Client: The target is a putative restriction endonuclease domain-containing protein from Actinomycetes, possibly just one domain of it.

Target sequence: MTAVPWPDHLLSLEEFTALPEDTSRRYEVLEGVLIVSPRPVGLHSRVAKQLALHLDEQLSPEWEAAIEMDLVLRPGFPLGVRVPDVVVTRSELIDQSAPRLYPEDVLIAVEVISPGSRMTDTVLKPVEYAEAGIPHYWVVDLEPPVSLTAYHLIEEFGAYQEAPAVTGEFLTSEPFSLRIDLDAVTSRRR

Starting binder: DDDDEDEEEFERILRALRRQIYRMFNKFEEKGKDPDRSENLREEMEQMFDRTYKELKKDFDDERLEIFKKFKDEIMELFDEFFEEFKKEQ

This is the structural model for those sequences.
């Protein structure tokens, strides 16, 4: 009864940051409503880890791939908070142990589709992340063959432009020259 | 209960698309009207609706799919009226 209260109203940022920590769950906020989900397991967790490692090998030192960080998309009303599977952000913020990220600090947000998340990852989040001004959004689909769909924010439309899904090797020159071996991110070894 | 959760999810999707469309129109007006950019905007909106519909078909019943089609038709008609007014002003 007294462990973790579940809110009966739309959350403010202050209320969200005051929630007791629960490392067994992932907390997000969609239009002020708390969304609670289990932490990722199995192949999903491996792919997120491998993506972060692949990115870190190629990023210049001021940028860093991180996992499990709160991203405050909209701090006002209604509150929006997401926890991207992987985010590319400023190393300085990680050095400072920043408790949460804001869109101006995020260069790439990455979601790995899990059972039940496809609509959110391919419909809702592209709108939310574009609205927040995040320049790049990647969606990884683990249904074989493993694929990556890159979204790039087009300023003149205020919306993402979706590139065709890629299998095998993902190559891009934006935001930097990056190469991701999609088959390697699913394996135990590189 | 499951129906209530599905209804809430469907409404969230429509609200999100509405916000995105308003933002696309605002950006278009901000940058000045351009026939080539108008056609590109129309194409981007069409692709967004088609992609969304494809995902909705997996999870939602025919009643909600029909609501989505009407929503799309209304938006595309408004865009076409807006585009026609732009052509008159040229």
């Amino acid at each position: 009864m007294t462990a973790v209260p579940w809110p009966d109203h739309l959350l403010s940022l202050e209320e969200f940051t005051a929630l007791p920590e629960d490392t067994s769950r992932r907390y997000e906020v969609l239009e002020g409503v708390l969304i609670v989900s289990p932490r990722p397991v199995g192949l999903h967790s491996r792919v997120a880890k491998q993506l972060a490692l692949h990115l870190d090998e190629q990023l210049s030192p001021e940028w860093e791939a991180a996992i499990e960080m709160d991203l405050v998309l909209r701090p006002g009303f209604p509150l929006g908070v997401r926890v991207p599977d992987v985010v590319v952000t400023r190393s300085e913020l990680i050095d400072q142990s920043a408790p949460r990220l804001y869109p101006e600090d995020v260069l790439i947000a990455v979601e790995v589709i899990s059972p039940g998340s496809r609509m959110t990852d391919t419909v809702l989040k592209p709108v939310e992340y574009a609205e927040a001004g995040i320049p790049h959004y990647w969606v990884v689909d683990l249904e074989p063959p493993v694929s990556l769909t890159a979204y790039h924010l087009i300023e003149e439309f205020g919306a993402y432009q979706e590139a065709p899904a890629v299998t095998g090797e993902f190559l891009t020159s934006e935001p930097f020259s990056l190469r991701i071996d999609l088959d390697a991110v699913t394996s135990r070894r590189r | 209960d499951d129906d209530d959760e599905d209804e809430e999810e469907f409404e969230r999707i429509l609200r999100a698309l509405r916000r995105q469309i308003y933002r696309m129109f605002n950006k278009f007006e901000e940058k000045g009207k351009d026939p080539d950019r108008s056609e590109n905007l129309r194409e981007e909106m069409e692709q967004m609706f088609d992609r969304t519909y494809k995902e909705l078909k997996k999870d939602f019943d025919d009643e909600r799919l029909e609501i989505f089609k009407k929503f799309k038709d209304e938006i595309m008609e408004l865009f076409d009226e807006f585009f026609e007014e732009f052509k008159k002003e040229q």

How does the binder sit?

Consultant: Structures and outcomes here are all computed, with nothing measured in a lab. Two binder helices make most of the contact. On helix 1, Ile13 rests against the target's Met119, Val123 and Leu124, while Arg15, Arg19 and Arg23 form salt bridges with target Glu31 or Glu131. On helix 2, Leu41 and Glu44 meet target Phe157, and Arg37 and Arg51 pair with target Glu156 and Glu162, respectively.

Client: Each candidate is compared with its parent, the best design so far. What does I13Q/R19K/K31R/E44P do?

Consultant: It is predicted to be harmless, with no gain, so the parent stays. Gln13 trades some nonpolar contact for a hydrogen bond to target Thr120, Lys19 loses the salt bridges, Arg31 bonds to the backbone of target Glu155, and Pro44 has no stable contact. The binder shifts, bringing its Phe10 and Leu14 onto target Met119, which may compensate.

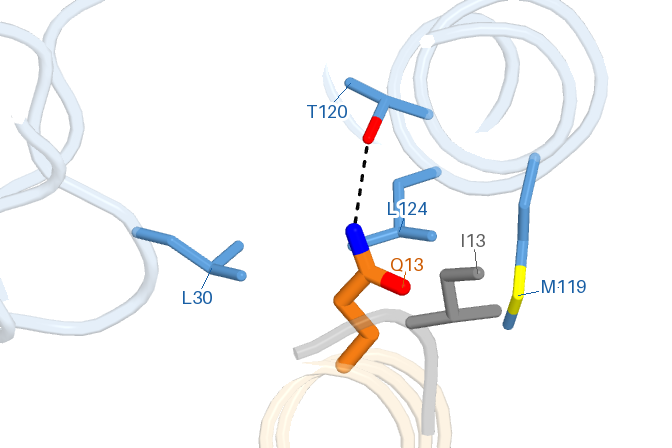
I13Q near target Leu30, Met119, Thr120 and Leu124, with the old binder overlaid on the new pose (old side chain gray, new orange, target blue). In every panel, a dashed line is a polar contact in that particular model; a bond that most other predictions lack is treated as absent in the text.

Client: And R37Y/E44I/R51M/L56F?

Consultant: That ranks far worse, and the binder's position becomes uncertain. It removes the salt bridges to target Glu156 and Glu162 and the hydrogen bond to Gln161, and enlarges a side chain beside target Met119. Any of these could contribute.

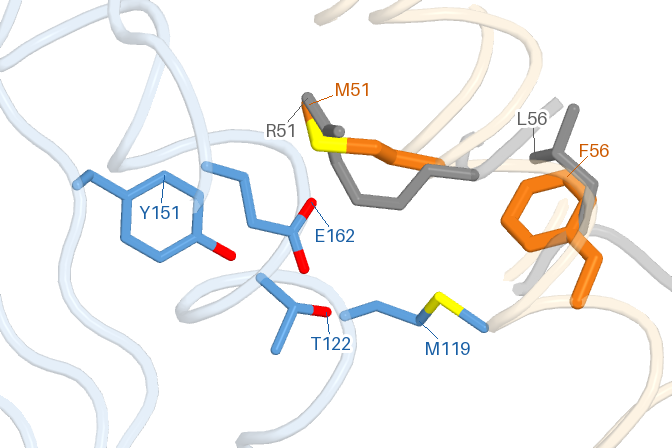
R51M and L56F with target Met119, Thr122, Tyr151 and Glu162.

Client: What about R15Q/R19F/F28E/E44S?

Consultant: It is expected to hurt badly, leaving no reliable placement. Both arginines paired with target Glu31 disappear, and Glu28 adds negative charge near target Glu156. Poorer charge matching is plausible, though the changes can't be separated.

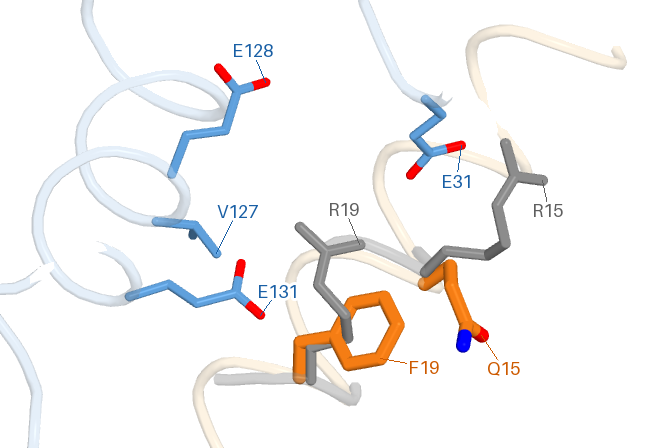
R19F and R15Q, overlaid on the parent's pose, with target Glu31, Val127, Glu128 and Glu131.

Client: How does R12A/R23K/K58E/D59S fare?

Consultant: Far worse than the parent, with no dependable pose. The binder's Arg12 had touched target Leu30, and its Arg23 had linked Glu131 and the Gly158 backbone, a span lysine may not manage. Glu58 might ease repulsion from target Arg118, but no benefit shows in this combination.

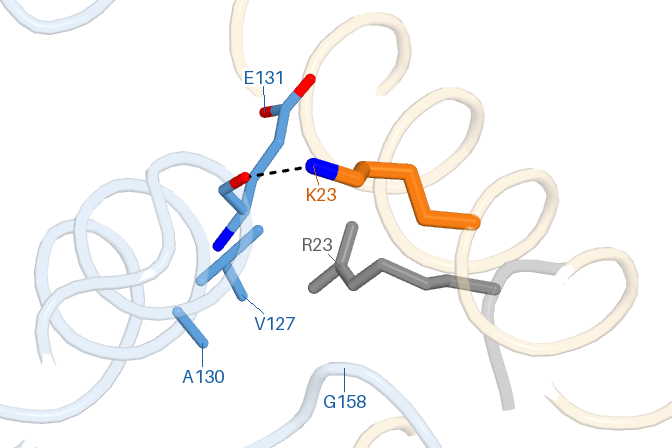
R23K with target Val127, Ala130, Glu131 and Gly158.

Client: What happens with Q20E?

Consultant: It is predicted to be very harmful, and the pose becomes uncertain. The binder's Gln20 lies against target Val127 and Ala159. Glutamate has almost the same shape, so the likely problem is a negative charge pressed against nonpolar groups on an already acidic face.

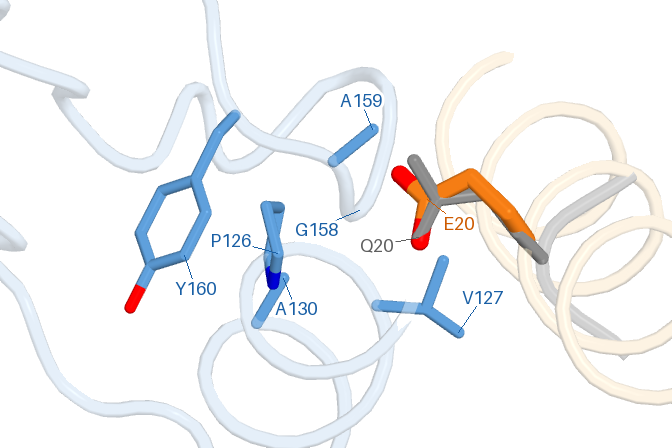
Q20E, overlaid on the parent's pose, with target Pro126, Val127, Ala130, Gly158, Ala159 and Tyr160.

Client: And F82V, in helix 3?

Consultant: This ranks better and becomes the parent. Neither side chain keeps contact with the target, so the contacts don't explain the gain.

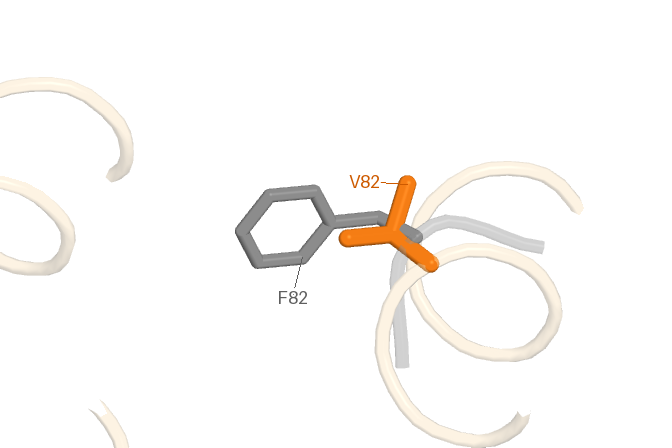
F82V, with no target residue close enough to draw.

Client: What about R19K/Q20E/R37M/R51L?

Consultant: The candidate is expected to hurt greatly, and its placement is unclear. It repeats Q20E, replacing a glutamine that in this parent also hydrogen-bonds to the target's Gly158 backbone. The arginines paired with target Glu31, Glu131, Glu156 and Glu162 are replaced too.

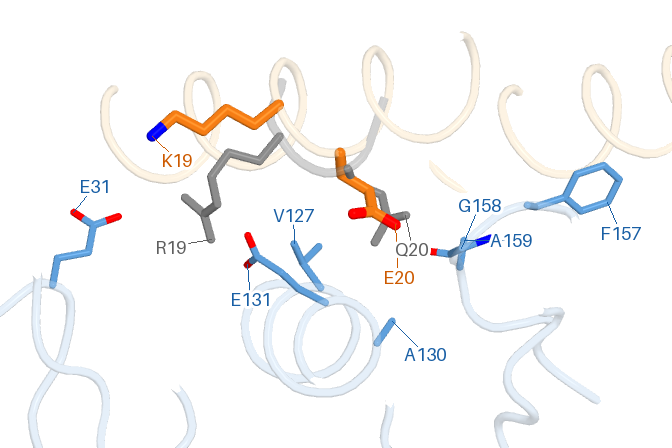
Q20E and R19K, overlaid on the parent's pose, with target Glu31, Val127, Ala130, Glu131, Phe157, Gly158 and Ala159.

Client: And R51L by itself?

Consultant: It ranks worse. Leucine still touches target Glu162 but cannot form a salt bridge. New contacts from binder Glu55 to target Thr122 and from binder Asp59 to Met119 don't make up the difference, suggesting that the charge pair matters.

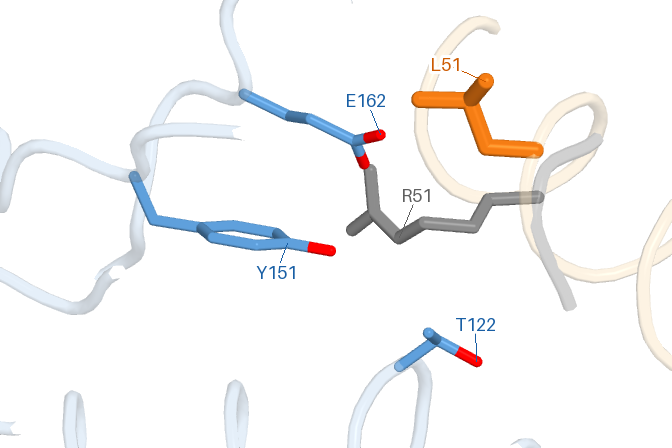
R51L with target Thr122, Tyr151 and Glu162.

Client: What does E9M do?

Consultant: It is predicted to be helpful and is carried forward. The binder's Glu9 only grazed target Met119, whereas methionine settles against both Met119 and Leu124. A flexible, nonpolar side chain probably suits that greasy patch better than a carboxylate. Binder Asp59 also reaches Met119, while Arg37 loses some contact with target Glu156.

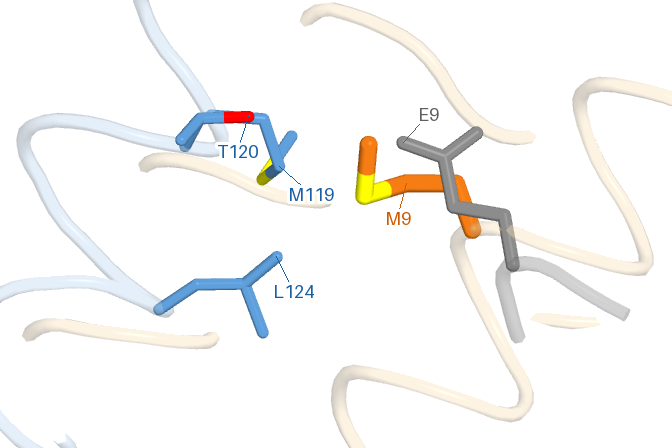
E9M with target Met119, Thr120 and Leu124.

Client: How about I13T/R15N/E44D/F60Y?

Consultant: This candidate ranks far worse. The smaller Thr13 merely brushes target Met119, Val123 and Leu124. Asn15 loses the salt bridge to target Glu31, Asp44 loses the hydrogen bond to Gln161, and Tyr60 and Asp59 both leave Met119. The interface thins in several places, so no single change takes the blame.

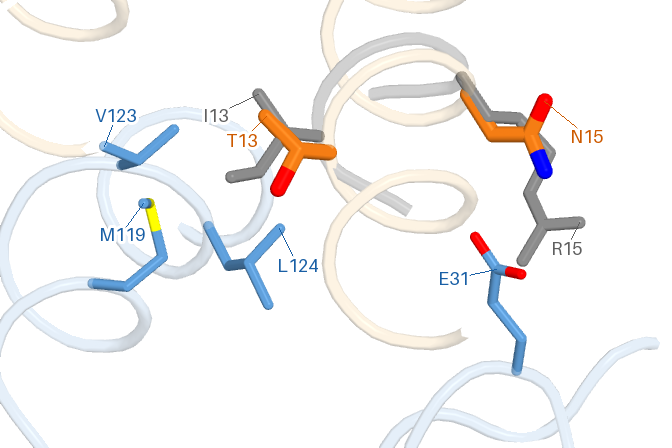
I13T and R15N with target Glu31, Met119, Val123 and Leu124.

Client: And I13L alone?

Consultant: It is expected to hurt a great deal. Leucine reaches the same target residues as isoleucine, but the binder's Met9 loses its hold on Met119 and Leu124. Perhaps the different branching disturbs how these neighbors fit together in this pose.

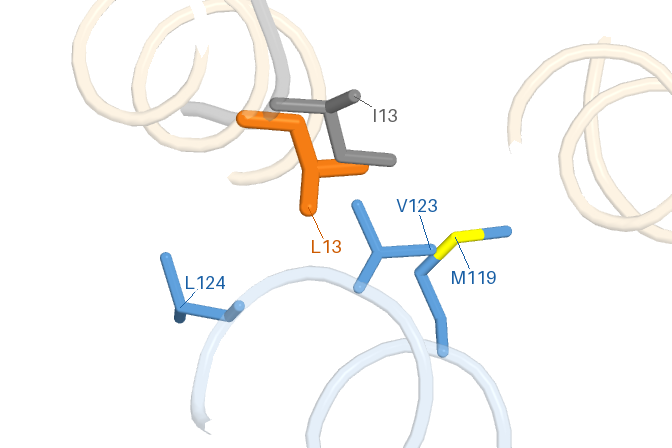
I13L with target Met119, Val123 and Leu124.

Client: What comes of R12E/R15A/M24L/L56P?

Consultant: A far worse ranking, with no trustworthy pose. Ala15 cannot pair with target Glu31, and Glu12 brings a like charge to that region. Leu24 reshapes a side chain that lay against target Phe157 and Ala159, and Pro56 could distort helix 2. Their separate effects are unknown.

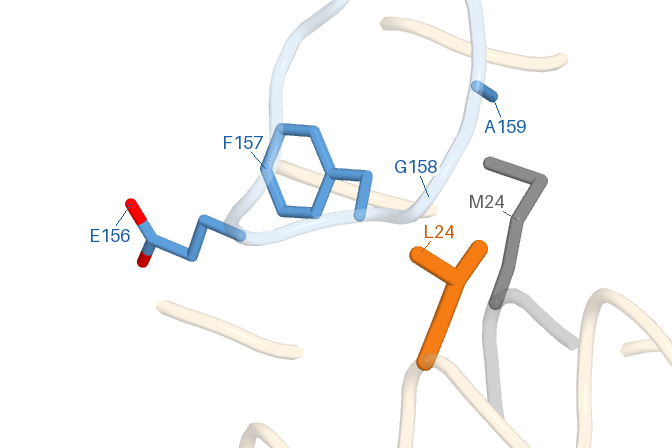
M24L, overlaid on the parent's pose, with target Glu156, Phe157, Gly158 and Ala159.

Client: And M9R/K31D/E44K/D59S?

Consultant: The set is predicted to be very harmful, leaving the binder without a clear position. Arg9 returns charge to the target's Met119 and Leu124 patch, and Asp31 puts an acid near target Glu156. Both look unfavorable, but the changes at binder positions 44 and 59 may also contribute.

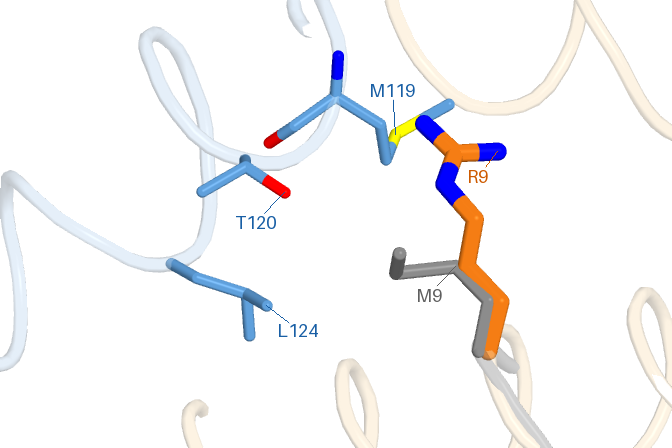
M9R, overlaid on the parent's pose, with target Met119, Thr120 and Leu124.

Client: What about R15K/K31R/E44F/D59E?

Consultant: It is expected to help and becomes the parent. Phe44 gives up glutamate's hydrogen bond but spreads across target Phe157, Ala159, Tyr160 and Gln161. Lys15 keeps the salt bridge to target Glu31, Arg31 sits closer against target Glu156, and Glu59 stays on Met119. Elsewhere, binder Glu55 and Leu56 draw away from Met119, Glu55 bonds to target Thr122, and Gln20 loses its bond to Gly158. The aromatic ring is a plausible contributor, but no candidate isolates it.

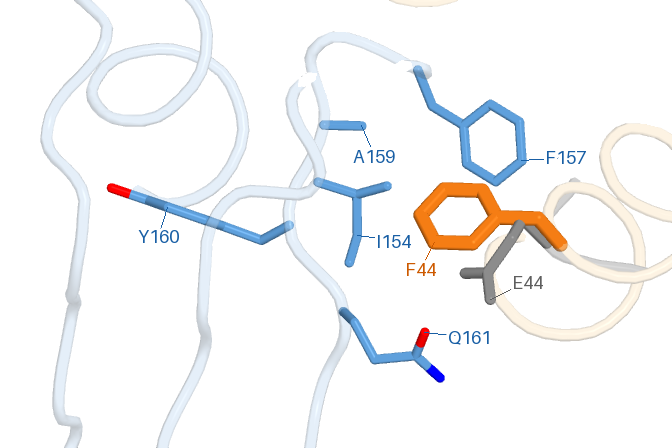
E44F with target Ile154, Phe157, Ala159, Tyr160 and Gln161.

Client: How does R23H/F44N/L56R/E59I compare?

Consultant: It ranks far worse, and the pose is unresolved. Asn44 lacks the ring's broad surface, and His23 may be too short to span target Glu131 and Gly158. The other changes alter the binder's edge beside target Met119, so the cause remains open.

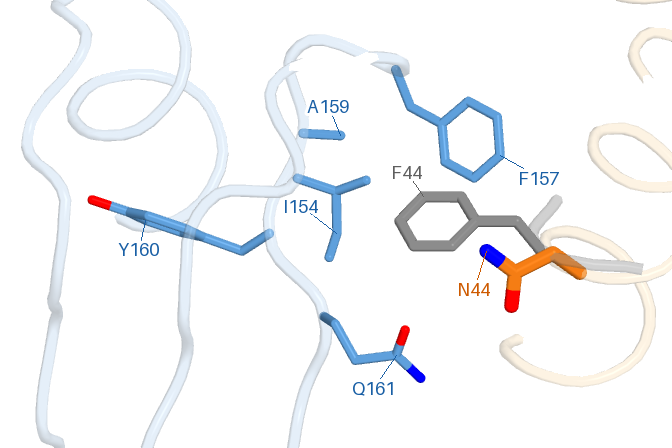
F44N, overlaid on the parent's pose, with target Ile154, Phe157, Ala159, Tyr160 and Gln161.

Client: And F86A?

Consultant: It is predicted to be harmless but no better, so the parent stays. This helix 3 position has no lasting target contact before or after.

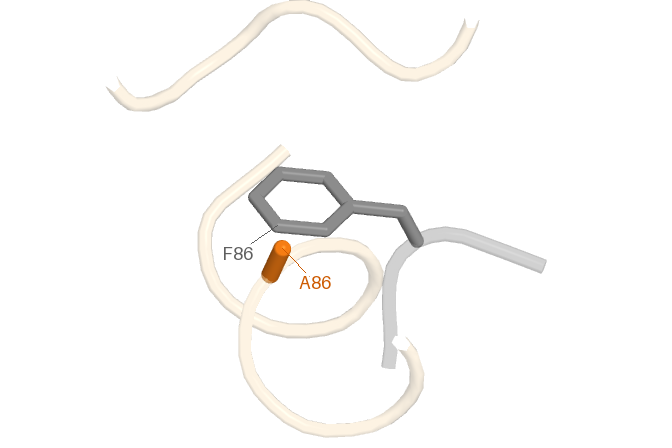
F86A, with the old binder overlaid on the new pose and no target residue close enough to draw.

Client: Which design comes out best overall?

Consultant: The one carrying E9M/R15K/K31R/E44F/D59E/F82V. It ranks far better than the start, and its interface is predicted with confidence.

Final binder: DDDDEDEEMFERILKALRRQIYRMFNKFEERGKDPDRSENLREFMEQMFDRTYKELKKEFDDERLEIFKKFKDEIMELFDEVFEEFKKEQ

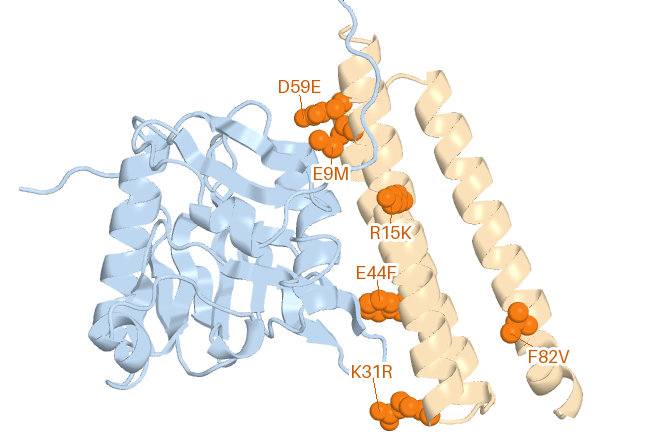
The final complex, with the target pale blue, the binder pale orange and the changed side chains as orange spheres.

Client: So what does this target want from a binder?

Consultant: The predictions favor nonpolar cover on two patches, with positive charges around them. Against target Met119, Val123 and Leu124, they favor binder Met9 with Ile13. Around target Phe157 and Ala159, the best design uses Met24, Leu41 and Phe44, although that ring's benefit is seen only alongside other changes. Between the patches, they favor neutral Gln20 over glutamate.

Among the charges, the clearest case is binder Arg51 opposite target Glu162. Less directly, the predictions support basic side chains at binder positions 15, 19 and 23 facing target Glu31 and Glu131, and at 31 and 37 facing Glu156. They argue against an acid at position 20, stripping away salt bridges, and assuming that leucine can stand in for Ile13.